Refining a nanobody against an IS110 family transposase

The starting design is a nanobody that sets all three binding loops, CDR1 to CDR3, against an IS110 family transposase from Mycobacteriales, possibly a single domain of it.

Target: MALRQRVWIGIDVGKASHHVCVVDDRGKPCWAGKIGNDQRSIESVIDRARETAIELRWAIDLTSPLAALLITTLLAASEQVDVPRIFRSRFG

Starting nanobody: QVQLVESGGGLVQPGGRLRLSCAASGFTDNYWRAQWYRQSPGTERELVAAITSSGRYTDYGDSVKGRFTISRDNAKTTVYLEMNSLKPEDTATYYCSAYWRGNWYWGRGTQVTVSS

A model of the two together, with the target as the first chain:
């Protein structure tokens, strides 16, 4: 498996589930999927992302309070999310 | 305070070997990912090797594949670069870097000189 330098992980937040899209620096899709809005599912996607690239840039649309578990789980796993600033500059 | 300190550089003959170490401190877990870069005067910095936080996946620059091995010991918070079959073109300053909690960290580098 090729390990990438950097990927961007965009997450579209939902009530029961989230849609995850991982792209490289050229915007080419690496993988995508739907995950449950529960801690175990979120931890699993973090583990998968960590095997995809060295630098992980998490971009999360924070227009919904439904992102609370996702954000808390990411921070507890020593990931950093600066979603409003990154979301605007990268996707917007 | 995160710090990365490289050691193990030196002068070695062509065909020789060296082991570089990157001693890390200040990480409060093992989720940091690590790389070795090198740079010679007048050139751009070149990725040498990379390793995931688990150590399960690695990657190498084309010029060093098959000769260099990156590894890590999370109990010692240390990353290694085993360098075999060294060539004069491997002469450079070697830098350890790490990505953790959204930030990149860099060591000061260690000099490797491959010369007769």
């Amino acid at each position: 498996m090729a390990l990438r330098q950097r990927v961007w992980i965009g997450i579209d937040v939902g009530k029961a589930s989230h849609h995850v899209c991982v792209v490289d620096d050229r915007g080419k899709p690496c993988w995508a999927g739907k995950i449950g809005n529960d801690q175990r599912s979120i931890e699993s996607v973090i583990d998968r992302a960590r095997e995809t690239a060295i630098e992980l840039r998490w971009a999360i649309d924070l227009t919904s309070p439904l992102a609370a578990l996702l954000i808390t789980t990411l921070l507890a796993a020593s990931e950093q999310v600066d979603v409003p600033r990154i979301f605007r500059s990268r996707f917007g | 305070q995160v710090q990365l300190v490289e050691s193990g550089g030196g002068l070695v003959q062509p065909g020789g070997r060296l082991r570089l170490s990157c001693a890390a401190s200040g990480f409060t877990d093992n989720y940091w990912r690590a790389q070795w870069y090198r740079q010679s005067p007048g050139t751009e910095r070149e990725l040498v090797a990379a390793i995931t936080s688990s150590g399960r996946y690695t990657d190498y620059g084309d010029s060093v594949k098959g000769r260099f091995t990156i590894s890590r010991d999370n109990a010692k918070t240390t990353v290694y670069l085993e360098m075999n079959s060294l060539k004069p073109e491997d002469t450079a300053t070697y830098y350890c870097s790490a990505y953790w909690r959204g930030n990149w960290y860099w060591g000061r580098g260690t000099q490797v000189t491959v010369s007769s």

Numbering runs sequentially along each chain, not by an antibody scheme. CDR1 reaches target R50, I54 and S78, CDR2 meets the target's N-terminus and E51, and CDR3 lies along the target strand at E55 and L56. All structures and binding effects here are predictions from modelled interfaces, not measurements. Each step mutates the parent, the best nanobody so far, and is compared with it.

1. What happens with Y to N at position 31 and W to Q at position 104? Y31 rests against target R50, A77 and S78, while W104 covers target I54 and E55 and hydrogen-bonds to E55. Computed binding goes down sharply, with no reliable placement for the nanobody. Losing both aromatic surfaces may be too much, and the parent stays.

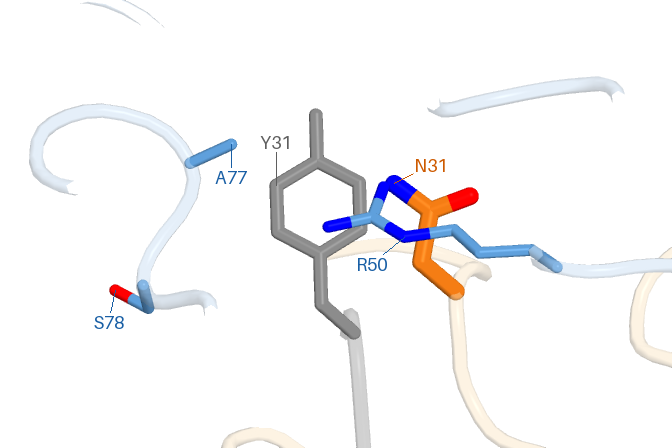
Y to N at position 31 beside target R50, A77 and S78, with the old side chain gray, the new one orange and target residues blue. In every panel, a dashed line is a polar contact in that particular model; the text goes by what most predictions agree on, which may be fewer bonds.

2. How about D to N at position 29 with S to H at position 53? D29 hydrogen-bonds to target S78, and S53 grazes target R50. Computed binding holds about level, so neither mutation is kept. N29 retains the hydrogen bond and H53 leans on R50, but binder Y31 and R101 lose contacts around target S78. Gains and losses may cancel.

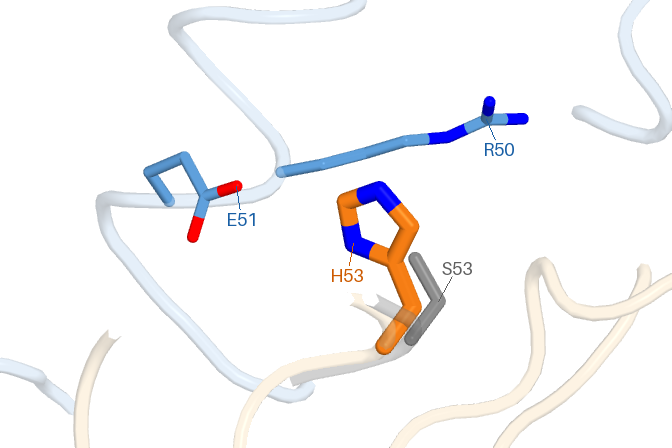
S to H at position 53, near target R50 and E51.

3. What does Y to K at position 31 do alone? The tyrosine lies against target R50, A77 and S78. Computed binding goes down, and the parent stands. K31 only brushes target D47 and R50, and binder D29, R33 and Y99 lose polar contacts, although binder T52 gains target E51. Here a flexible lysine seems to steady the loop less well than the ring.

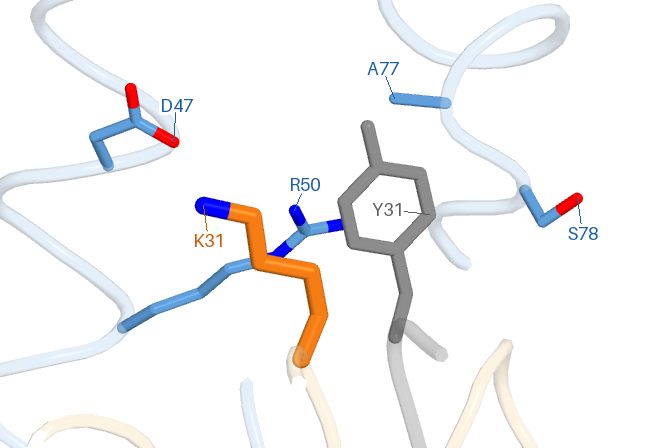
Y to K at position 31, with target D47, R50, A77 and S78.

4. And R to Y at position 101? This CDR3 arginine nestles against target S78 and hydrogen-bonds to it, including backbone to backbone. Computed binding goes down steeply, no dependable pose emerges, and the mutation is dropped. A stiff ring probably cannot follow the arginine's path past S78.

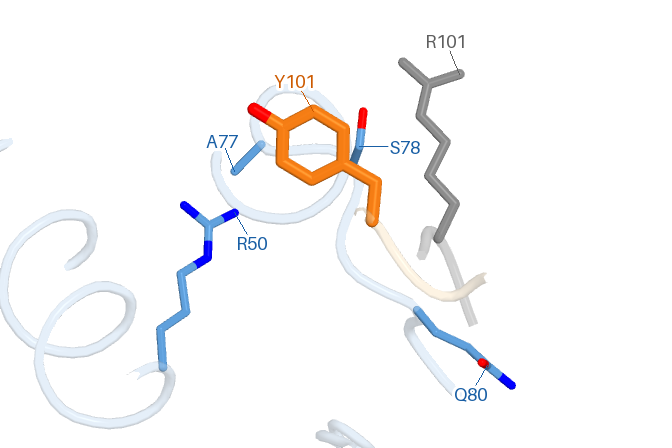
R to Y at position 101, with target R50, A77, S78 and Q80.

5. What follows from D to N at position 29, I to V at position 51 and Y to R at position 99? D29 bonds to target S78, I51 skims target I54, and Y99 covers target I54 and E55 while bonding to the L56 backbone. Down goes computed binding, by a wide margin, leaving the pose uncertain and the parent unchanged. N29 was tolerated in step 2, so suspicion falls on the other mutations, especially a charge replacing the ring beside I54.

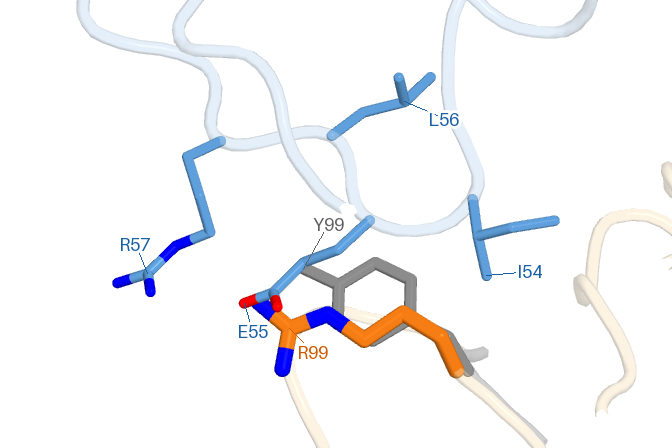
Y to R at position 99, laid onto the parent's pose by target I54, E55, L56 and R57.

6. What if Y to L at position 31 comes with T to Y at position 52? Y31 contacts target R50, A77 and S78, and T52 sits against target L3. Computed binding goes far down, without a trustworthy pose, and both are discarded. Tyrosine may crowd the space by L3, but the two effects cannot be separated.

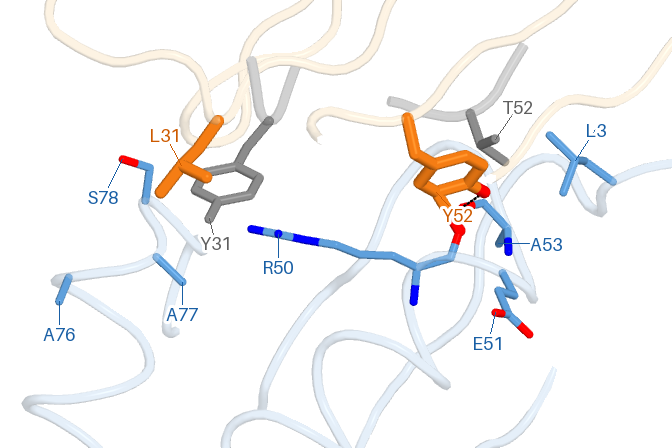
Y to L at position 31 and T to Y at position 52, near target L3, R50, E51, A77 and S78.

7. Where does W to F at position 104 lead? The tryptophan lies over target I54 and E55 and hydrogen-bonds to E55. Computed binding goes down, so W104 stays. F104 touches both residues but has no ring NH to donate, and binder Q35 loses its bond to target Q5. New contacts from binder D59 and R101 apparently do not compensate.

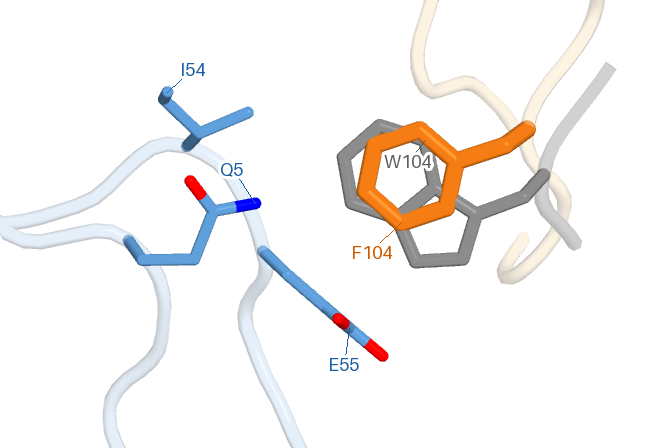
W to F at position 104, with target Q5, I54 and E55.

8. What comes of D to W at position 29 plus I to L at position 51? D29 bonds to target S78, while I51 hardly reaches target I54. The pair sends computed binding well down and is set aside. With no credible pose to inspect, we can only suspect that tryptophan is too bulky for a small polar site.

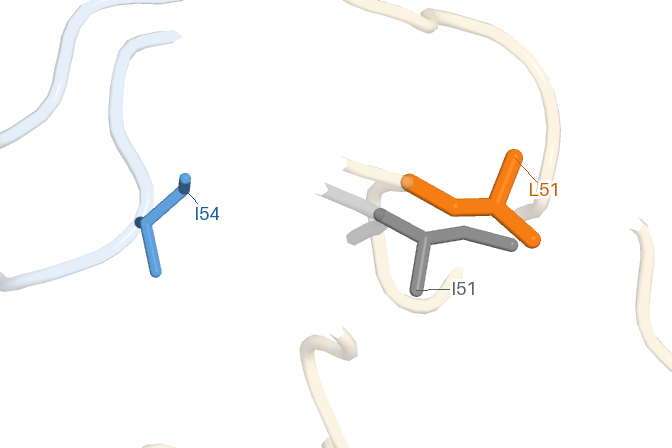
I to L at position 51, beside target I54.

9. How do Y to R at position 31 and T to L at position 52 fare? The tyrosine meets target R50, A77 and S78, and the threonine meets target L3. Computed binding goes down heavily, the placement is unresolved, and the parent remains. As in step 6, a larger residue at 52 may fit poorly, though position 31 again changes too.

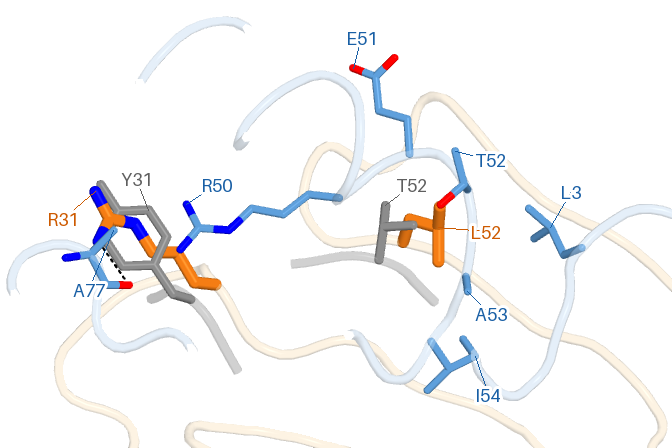
Y to R at position 31 and T to L at position 52, near target L3, R50, E51 and A77.

10. Now what of Y to K at position 31 with Y to R at position 57? Y31 leans on target R50, A77 and S78, and Y57 on target M1 and E51. Computed binding goes up, making this the parent. K31 lies against R50, despite their like charges, and S78. Binder R57 hydrogen-bonds to the backbones of target M1 and E51 and presses against target L3 and E51. Since K31 alone lost ground in step 3, the arginine makes the difference, probably by supplying hydrogen-bond donors near acidic E51.

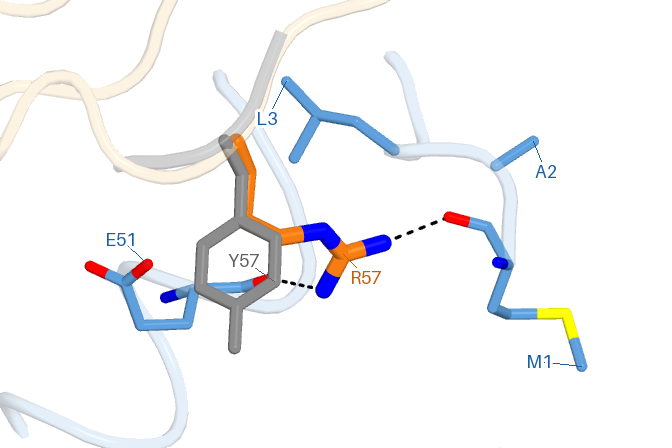
Y to R at position 57, with target M1, A2, L3 and E51.

11. What is the effect of D to Q at position 29, I to F at position 51 and R to L at position 101? D29 and R101 both hydrogen-bond to target S78, and I51 grazes target I54. Computed binding goes down a long way, and none is kept. The nanobody shifts: Q29 and L101 make no lasting contact, F51 brushes target L3, and binder Y37 and L47 pick up contacts. Releasing S78 plausibly unmoors that side.

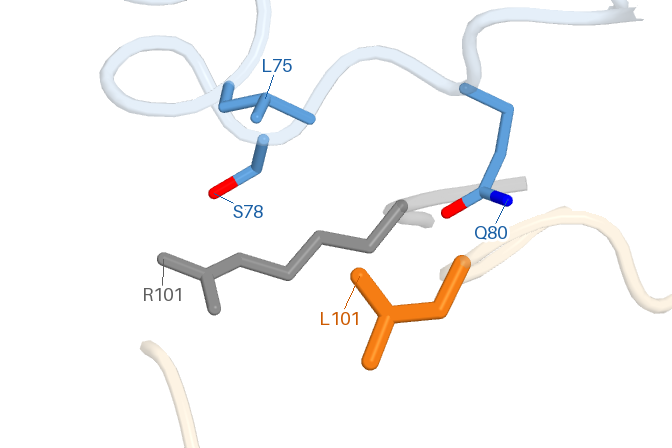
R to L at position 101, with target L75, S78 and Q80.

12. What about W to Y at position 32, R to H at position 33 and Y to F at position 99? W32 has no stable target contact. R33 sits near like-charged target R50, touches target I54, bonds to its backbone and forms a salt bridge with target E79. Y99 covers target I54 and E55. Computed binding goes up, and all three enter the parent. Y32 still stays clear, H33 bonds to the backbones of target R50 and A53, and F99 lies along target E55, L56 and R57. Less repulsion and a snugger strand contact may both help, though no mutation is tested alone.

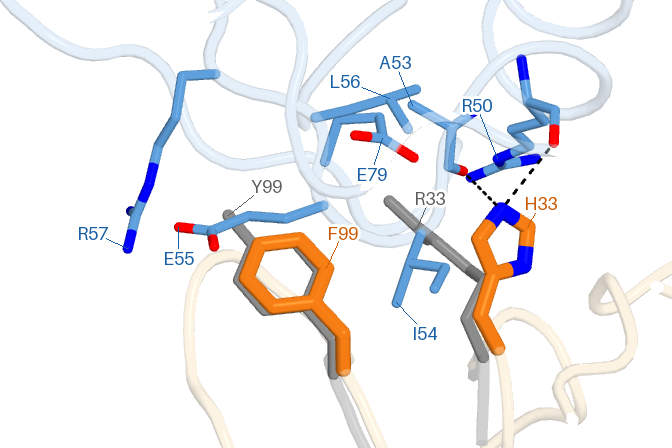
R to H at position 33 and Y to F at position 99, with target R50, A53, I54, E55, L56, R57 and E79.

13. What results from F to E at position 99 and R to F at position 101? F99 lines target E55, L56 and R57, and R101 touches target S78. Computed binding goes down markedly, no pose is convincing, and the parent holds. Glutamate may be repelled by E55, while a ring at 101 echoes step 4.

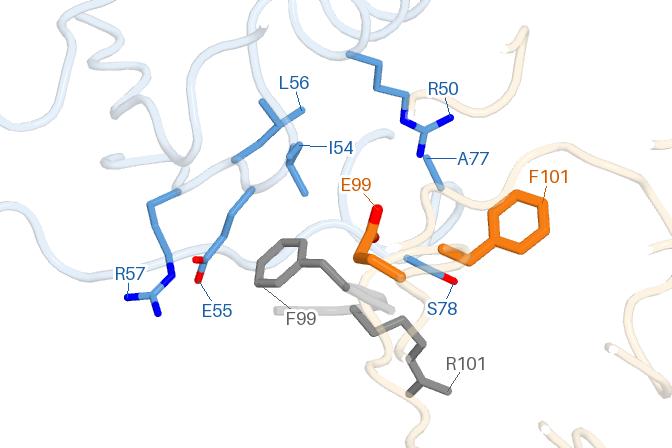
F to E at position 99 and R to F at position 101, near target E55, L56, R57 and S78.

14. What do D to E at position 29, S to F at position 54 and G to N at position 102 bring? D29 hydrogen-bonds to target S78, S54 to target E51, and the G102 backbone to target R57. Computed binding goes sharply down, the pose is in doubt, and all are rejected. Each enlarges a hydrogen-bonding residue, so any could disturb the fit.

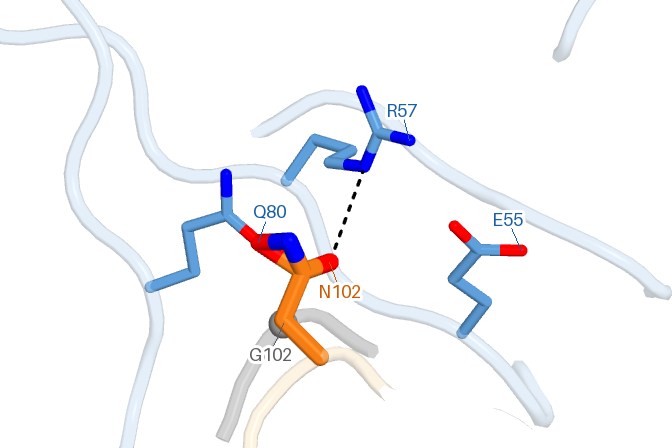
G to N at position 102, with target E55, R57 and Q80.

15. Suppose S to N at position 53 joins F to Q at position 99? S53 skims target R50, and F99 rests along target E55, L56 and R57. Computed binding goes far down with no settled pose, and the parent is retained. Position 53 accepted histidine in step 2, so losing the ring at 99 is the likelier cause.

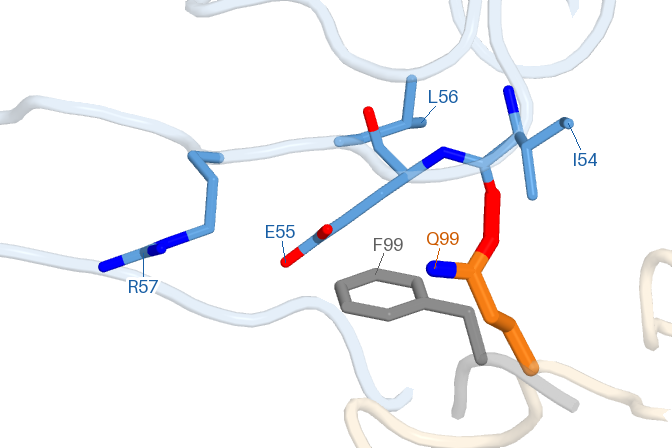
F to Q at position 99, with target I54, E55, L56 and R57.

16. What does L to T at position 47 change? This framework leucine sits against target I54. Computed binding goes up, and the mutation is kept. T47 only grazes target Q5, but binder Q35 gains a hydrogen bond to Q5, binder T52 to target E51, and the binder K31 backbone to target R50. A smaller side chain may let the loops settle better.

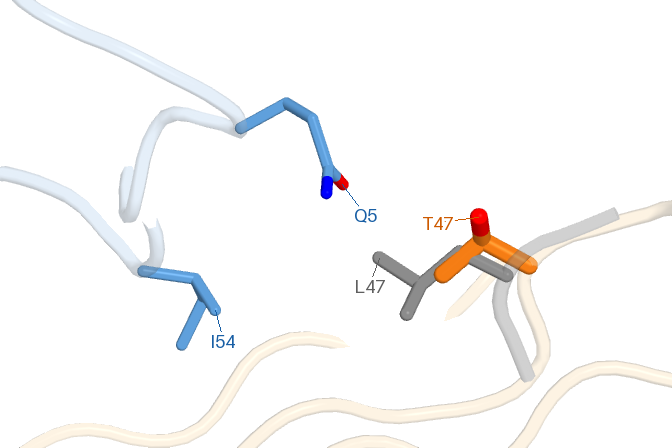
L to T at position 47, with target Q5 and I54.

The best design overall combines steps 10, 12 and 16. Its computed binding is far above the start's, and its interface is confidently predicted.

Final nanobody: QVQLVESGGGLVQPGGRLRLSCAASGFTDNKYHAQWYRQSPGTERETVAAITSSGRRTDYGDSVKGRFTISRDNAKTTVYLEMNSLKPEDTATYYCSAFWRGNWYWGRGTQVTVSS

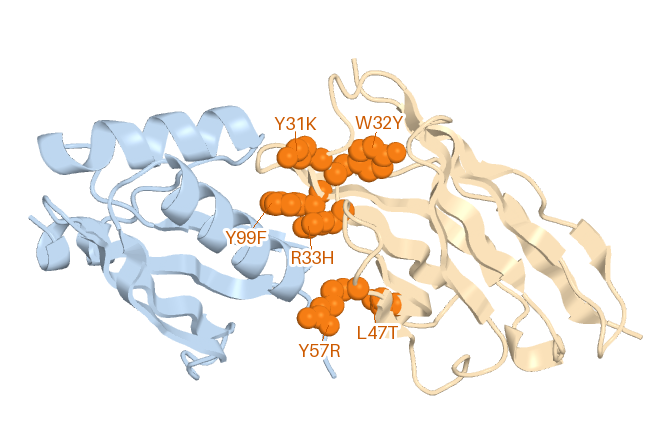
The final complex, with the target pale blue, the binder pale orange and side chains that differ from the start as orange spheres.

What does this target want? Along its I54 to R57 stretch, the predictions favor aromatic binder residues: phenylalanine at 99 and tryptophan at 104, which also bonds to target E55. Around target D47 and E51 they favor positive and small polar side chains, with binder R56 forming salt bridges, R57 lying alongside, and T52 and S54 hydrogen-bonding. Target S78 is held by binder D29 and R101, and target R50 by binder H33, S53 and the K31 backbone, though K31 is favored only in company with binder R57. Threonine is preferred to leucine at framework position 47.

The predictions argue against tyrosine at 101 and phenylalanine at 104. On the weaker evidence of combined mutations, they also discourage polar or charged replacements for the ring at 99, other hydrophobic residues at 101, and added bulk at 29 or 52.